# Designing a minibinder against a Serratia LprI family protein

Target, a lysozyme inhibitor LprI family protein from Serratia: MKRSSVPLTILCSSTLFLGAWFITSGKAISEINADKNIAITVSTNGDPLSECYHATEGESRIAIAKCLQDELDAAEKGLIITYSKVMEGIKSTHSAGADAALKSLQLSQKAFESFRDAECQRVDDAAFGGSGGSDFKQACKVRLTRWRIDELRNN

Starting design, a 63-residue minibinder: MEESPEERFERLLKQLEEAKDYLKSEGLLEGALRYAIFQFQDEGPDFAKEKVKKVEEKIKSFQ

Predicted starting complex, target first:
């Protein structure tokens, strides 16, 4: 199986947060408490495939899939937390517009999930059955989930 | 390898369990419930109904 040789200088060290070390600039990193690890480790500069490729150097190639799954699990926990914070923030305004904002938050999240699944399947299929397609798919999901976390935090 | 809807649900429950102390302490349980119940709305009414009920019970157990 041949994963793309990602040119990025990232480490998926310790695979989860110790290991999702990271892409240099723009990456929130390292040893943080579980809630902050979940919410903060996401970086727009991160390339999950490169992180996992680097972090599993010297191990069998099967370790890359595990590393990517761990990164996806961490990103998805971060999304649960971030989405929940946005929802609670809207409710706490007690604004006349809160219902519309909550509704559009829900609809945009549903659209994001559908888009992520479809796009990452496209990425897998673009490998034409080649080895590494499932790793490309998982890395795609990590990237998009991290992007969604950042989007929800900044808006 | 394609994850089935059932496998995705079990992973979601595990993620909720792993985050439960933070969700509780930050007052985020309602948000997490709403996030989770919408994940499966398109899987068919019987599947969605069953999974919504299980998530509600799981979140309630964290309180």
């Amino acid at each position: 199986m041949k994963r793309s040789s990602v040119p990025l200088t990232i480490l998926c060290s310790s695979t989860l947060f110790l290991g999702a070390w990271f892409i240099t600039s723009g990456k929130a990193i390292s040893e943080i408490n579980a809630d902050k690890n979940i919410a903060i480790t996401v970086s727009t500069n991160g390339d999950p495939l490169s992180e996992c490729y680097h972090a599993t150097e010297g191990e069998s190639r099967i370790a890359i899939a595990k590393c990517l799954q761990d990164e996806l699990d961490a990103a998805e926990k971060g999304l649960i937390i971030t989405y929940s914070k946005v929802m609670e923030g809207i409710k706490s305004t007690h604004s006349a517009g809160a219902d519309a904002a909550l509704k559009s938050l829900q609809l945009s999240q549903k659209a994001f999930e559908s888009f992520r699944d479809a796009e990452c399947q496209r990425v897998d299929d673009a490998a034409f059955g080649g080895s590494g397609g499932s790793d490309f798919k998982q890395a795609c999901k990590v990237r998009l989930t991290r992007w969604r976390i950042d989007e929800l935090r900044n808006n | 390898m394609e994850e089935s809807p059932e496998e995705r649900f079990e992973r979601l429950l595990k993620q909720l369990e792993e985050a439960k102390d933070y969700l509780k302490s930050e007052g985020l349980l309602e948000g997490a419930l709403r996030y989770a119940i919408f994940q499966f709305q398109d899987e068919g009414p019987d599947f969605a109904k069953e999974k919504v009920k299980k998530v509600e019970e799981k979140i309630k157990s964290f309180q």

The site is helical, with a nonpolar patch around target I80 and I81 flanked by charged residues. Binder helix 1 runs past target D73, E76 and K77, while helix 2 reaches target Y83, S84, M87, Q106 and K110. All structures and binding effects here are computed and would need confirming by experiment.

Each variant edits the best design so far and is compared with it.

## 1. Binder positions 18, 23 and 30

How do E18W, L23W and E30L look for binding?

Prediction: Very poor; binding deteriorates sharply.

On helix 1, E18 forms a salt bridge with target K77 and L23 grazes target I81. On helix 2, E30 rests against target M87. The variant cannot be placed reliably, so crowding by the tryptophans is only a guess.

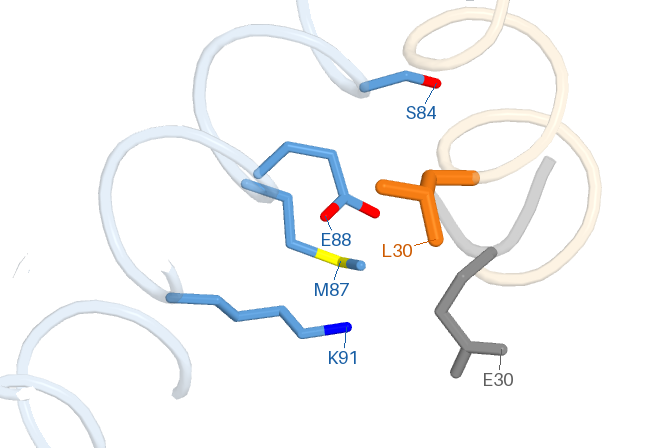
E30L, overlaid on the earlier pose near target M87, E88 and K91, with the old side chain gray, the new one orange and target residues blue. Here and below, any dashes link polar atoms that lie close in one sampled model; the text follows the consensus of the predictions, so the two can differ.

## 2. Binder positions 2, 15 and 34

True or false: E2S, Q15E and R34F would cost the binder some binding.

Prediction: True, much binding is lost.

E2, in a loop, pairs with target K137, Q15 on helix 1 hydrogen-bonds to target E76, and R34 on helix 2 lies against target M87. No dependable complex emerges. Glutamate at 15 may be repelled by target D73 and E76, though any of the edits could contribute.

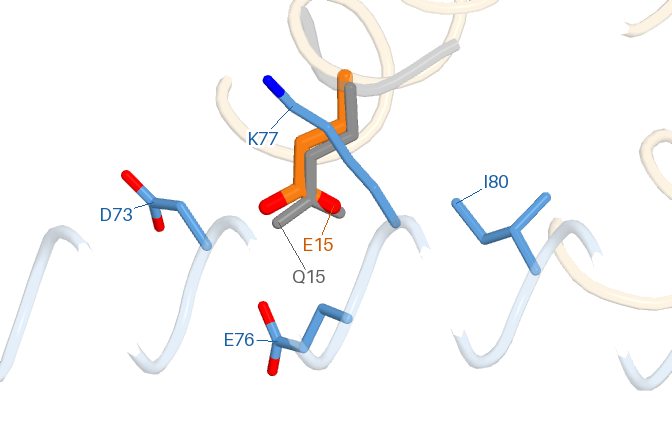
Q15E with target D73, E76, K77 and I80.

## 3. Binder positions 15, 31 and 42

Would Q15W, G31H and D42Y make binding worse or better?

Prediction: Far worse.

Tyrosine cannot keep the salt bridge from D42, on helix 2, to target K110. Rings also replace Q15, beside target K77, and tiny G31, which skims target S84 and M87. They may not fit, but the binding arrangement is too uncertain to tell.

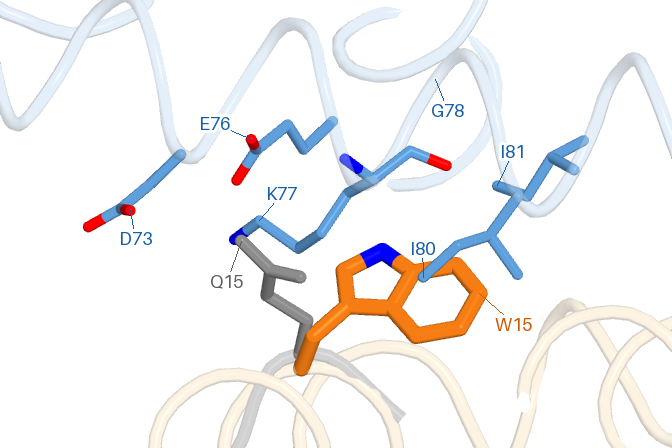
Q15W, overlaid on the earlier pose near target E76, K77 and I80.

## 4. Binder positions 11 and 41

True or false: R11S with Q41E strengthens binding.

Prediction: False; binding gets much weaker.

R11 on helix 1 bridges to target D73 and E76, whereas serine hardly reaches D73. The salt bridges from binder E2 and R8 to target K137 and D117 also vanish. On helix 2, E41 turns a glancing contact with target K110 into a salt bridge, and binder A19 meets target K77, but these gains apparently cannot compensate.

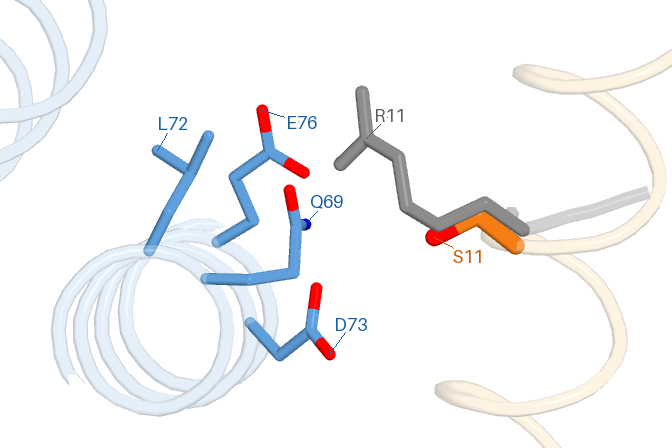
R11S with target Q69, D73 and E76.

## 5. Binder positions 11 and 30

Any binding benefit from R11Q and E30L?

Prediction: None; together they are a large liability.

Glutamine removes the charge that pairs with target D73 and E76, and leucine removes an acid beside target M87, near K91. With no trustworthy model of the complex, their effects cannot be separated.

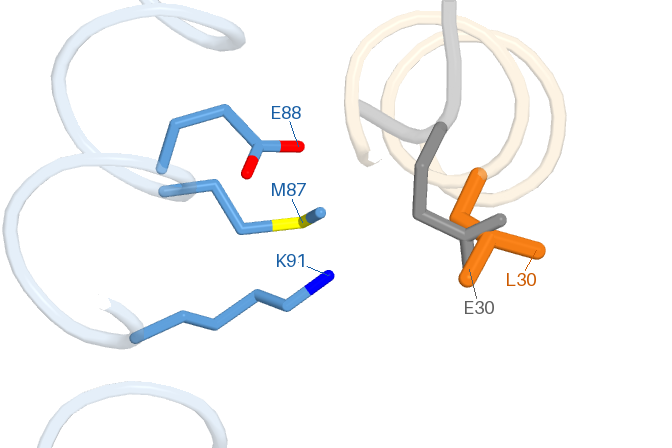
E30L, overlaid on the earlier pose near target M87, E88 and K91.

## 6. Binder positions 19 and 39

Does the variant with A19I and Q39N bind less or more avidly?

Prediction: More avidly.

A19 on helix 1 has no consistent contact, but isoleucine nestles against target K77, I80 and I81. On helix 2, the shorter N39 nearly lets go of target E113. Filling space over the nonpolar patch is the likelier source of the gain, though neither edit is tested alone. Both are carried forward.

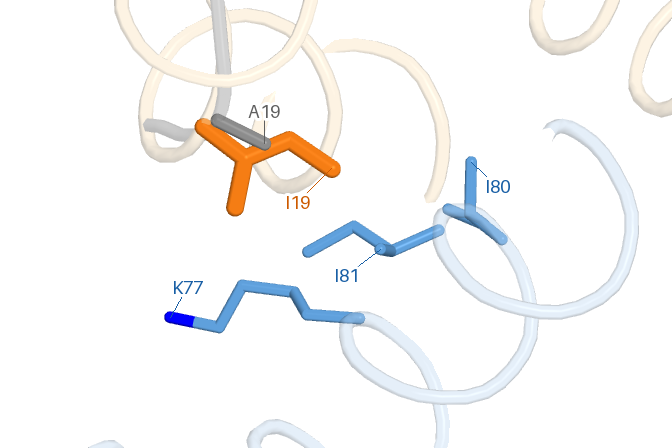
A19I with target K77, I80 and I81.

## 7. Binder positions 28, 30 and 32

How do L28M, E30V and A32R look for binding?

Prediction: Poor; binding falls steeply.

All three sit on helix 2. L28 leans on target S84 and K85, and E30 now pairs with target K91, which valine cannot do. The backbone of A32 hydrogen-bonds to target S84, an approach perhaps too close for arginine. The variant finds no convincing placement.

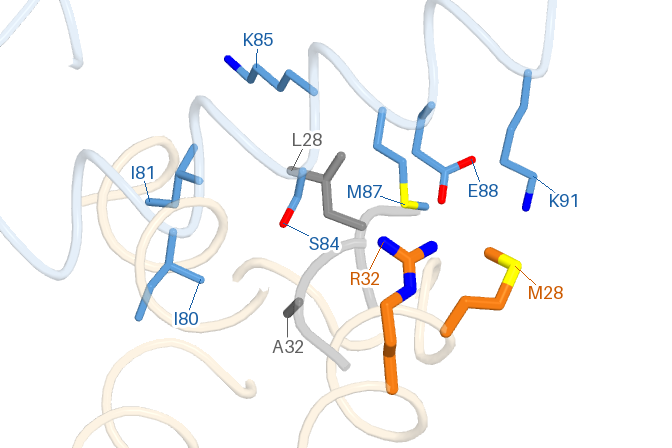
L28M and A32R, overlaid on the earlier pose near target I81, S84 and K85.

## 8. Binder positions 18 and 38

True or false: E18S and F38Y would cost the binder some binding.

Prediction: False; binding is retained at about the same level.

Serine trades the salt bridge to target K77 for a hydrogen bond. On helix 2, tyrosine keeps phenylalanine's contact with target Q106 and adds a hydrogen bond to it. The changes may offset each other, or both may be minor. Neither is kept.

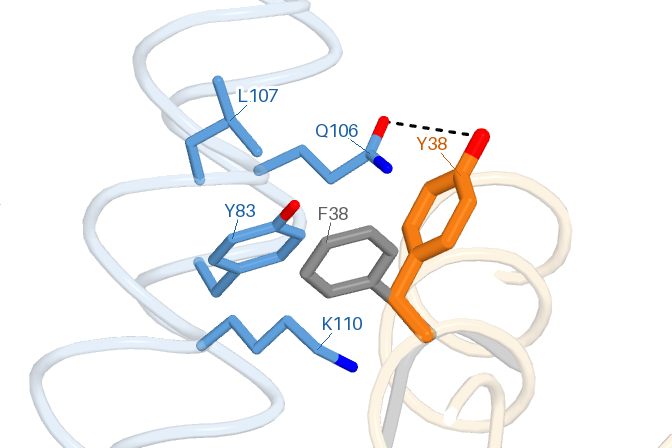
F38Y with target Y83, Q106 and K110.

## 9. Binder positions 15, 34 and 38

Would Q15L, R34Q and F38E make binding worse or better?

Prediction: Better.

Leucine gives up the hydrogen bond to target E76 and settles against target D73 and K77, whose carbon stems can suit a nonpolar neighbor. Q34 still touches target M87. E38 stays against target Q106 and hydrogen-bonds to both it and target Y83, while binder R11 regains its salt bridge to target D73. The credit cannot be divided, and all three edits are carried forward.

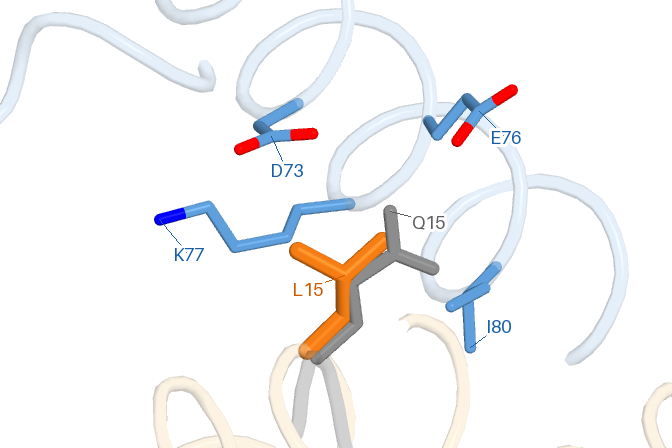
Q15L with target D73, E76, K77 and I80.

## 10. Binder positions 40 and 42

True or false: F40M with D42N strengthens binding.

Prediction: False; binding weakens greatly.

Asparagine lacks the charge that pairs D42 with target K110. F40, also on helix 2, has no lasting target contact, so any effect there may be indirect. No clear binding arrangement emerges to distinguish the two.

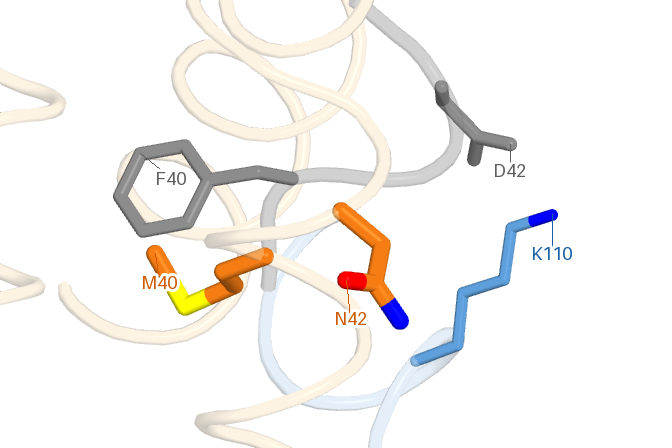
F40M and D42N, overlaid on the earlier pose with target K110.

## 11. Binder positions 22, 42 and 43

Any binding benefit from Y22E, D42N and E43K?

Prediction: No real benefit, no real harm.

On helix 1, E22 keeps tyrosine's contact with target I81 but loses target K85, which pairs with binder E26 instead. N42 rests on target K110 and hydrogen-bonds to target S114, while K43, previously an uninvolved glutamate, bridges to target D117. Binder E38 loses its hydrogen bonds. Gains and losses seem to balance, so D42N is tolerable in this company. The edits are not kept.

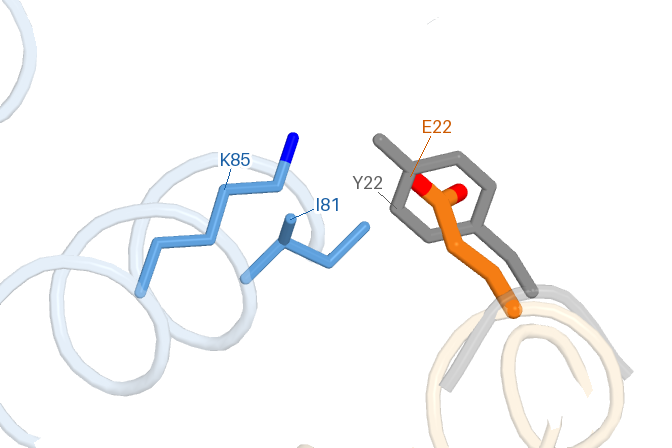
Y22E with target I81 and K85.

## 12. Binder positions 22 and 40

Does the variant with Y22E and F40M bind less or more avidly?

Prediction: Much less avidly.

Again E22 touches target I81 and binder E26 takes over target K85. M40, like F40, stays off the target, so the contacts do not explain the drop. Both variants containing F40M fare badly, while their other edits are tolerated in variant 11. Perhaps F40 supports the binder's own fold.

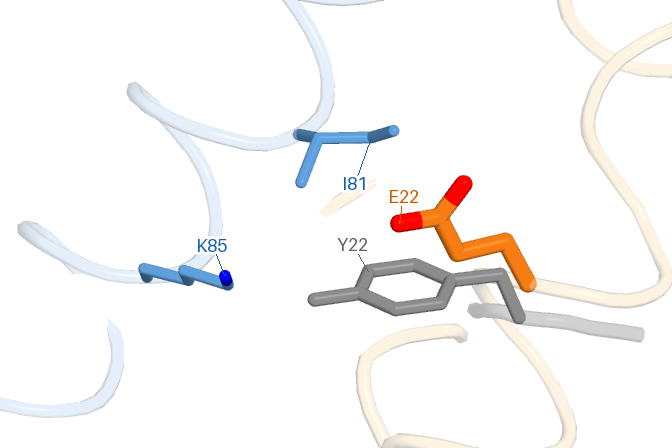
Y22E with target I81 and K85.

## 13. Binder positions 11 and 14

How do R11F and K14R look for binding?

Prediction: Unremarkable, with binding about unchanged.

Phenylalanine lies against target D73 and E76 in place of arginine's salt bridges, while R14 on helix 1 preserves lysine's bridge to D73. Binder L12 and L15 gain contact with target I80, and L15 with target E76. Added packing may make up for the lost charge, something serine does not offer at 11. Neither edit is kept.

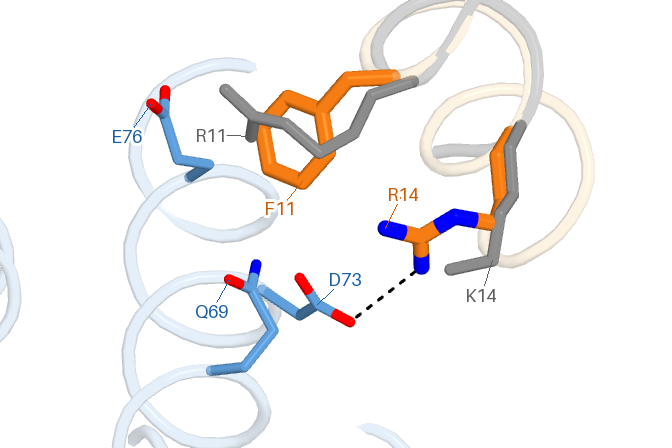
R11F and K14R with target Q69, D73 and E76.

## 14. Binder positions 16, 18 and 38

True or false: L16K, E18V and E38Y would cost the binder some binding.

Prediction: True, and the loss is large.

L16 on helix 1 covers target I80, E18 pairs with target K77, and E38 bonds to target Y83 and Q106. The variant's placement is unresolved. Since variant 8 tolerates both tyrosine at 38 and an uncharged residue at 18, lysine against nonpolar I80 is the leading suspect.

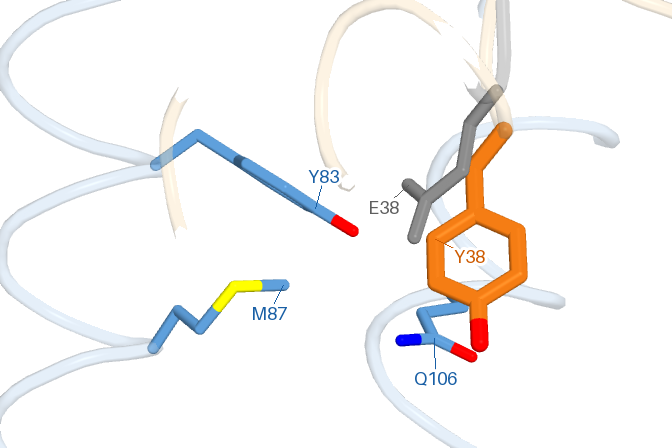
E38Y, overlaid on the earlier pose near target Y83, M87 and Q106.

## 15. Binder positions 15, 18 and 31

Would L15Y, E18R and G31Q make binding worse or better?

Prediction: Much worse.

Tyrosine adds bulk where L15 meets target D73 and K77, and arginine puts a positive charge beside that same lysine. Glutamine adds a side chain where G31's backbone hydrogen-bonds to target E88. Crowding and repulsion are plausible, but there is no reliable complex to inspect.

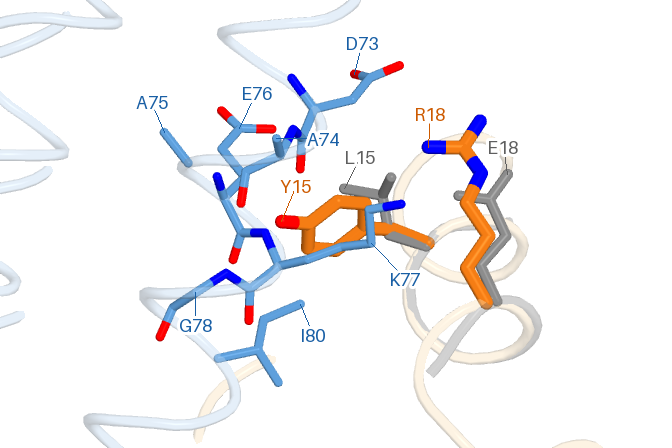
L15Y and E18R, overlaid on the earlier pose near target D73, E76 and K77.

## 16. Binder positions 15, 18 and 31

True or false: L15A, E18A and G31K strengthen binding.

Prediction: False; binding gets weaker.

A15 only brushes target K77 and I80, and A18 touches K77 without a salt bridge. K31 spreads across target S84 and M87 and pairs with target E88, but approaches the like charge of target K91. Binder R11, Y35 and E38 lose links to target D73, L79 and Q106, respectively. The losses apparently outweigh lysine's new contacts, and the edits are dropped.

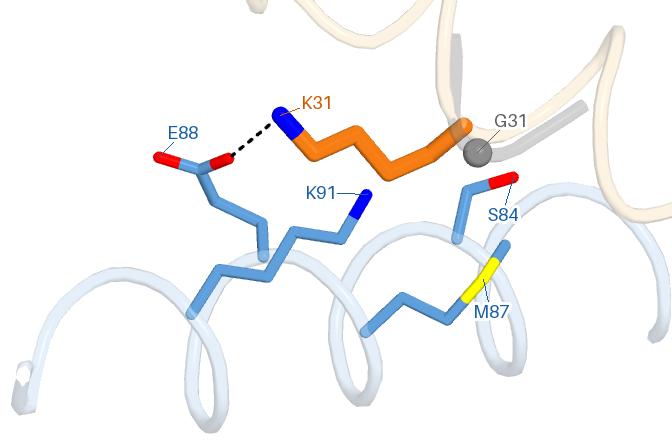
G31K with target S84, M87, E88 and K91.

## What this target wants from a binder

The best design overall is variant 9, which carries Q15L, A19I, R34Q, F38E and Q39N and is predicted to bind better than the start.

Final design: MEESPEERFERLLKLLEEIKDYLKSEGLLEGALQYAIENFQDEGPDFAKEKVKKVEEKIKSFQ

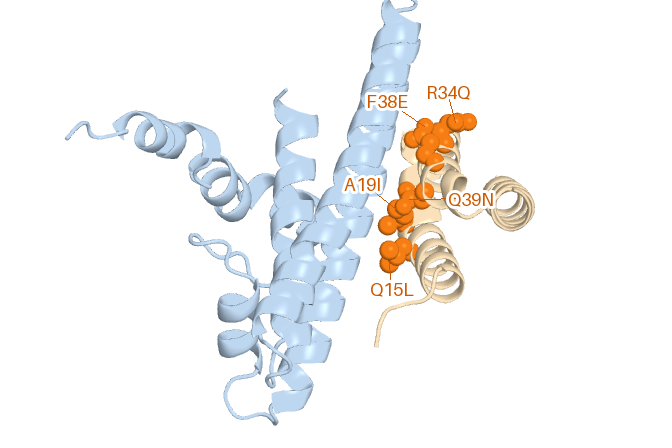
The final complex, with the target pale blue, the binder pale orange and side chains that differ from the start as orange spheres.

The predictions favor medium-sized nonpolar side chains at binder positions 15, 16 and 19, covering target K77, I80 and I81. Binder Y22, L28 and Y35 extend this packing, and Y35 also hydrogen-bonds to target E113. Small residues at binder 31 and 32 appear to let the backbone reach target E88 and S84.

Around that core, the favored design matches charges: binder R11 and K14 face the acidic patch at target D73 and E76, while binder E2, E18 and D42 meet target K137, K77 and K110. The pairings at 11, 18 and 42 seem replaceable when other contacts compensate. Binder 38 suits a hydrogen-bonding side chain near target Y83 and Q106.

Because edits come in groups, the cautions are inferences. The predictions argue against serine or glutamine at binder 11; large rings, glutamate or alanine at 15; a charge at 16; larger residues at 31 and 32; nonpolar replacements for E30; and methionine in place of F40, even though that position makes no steady contact with the target.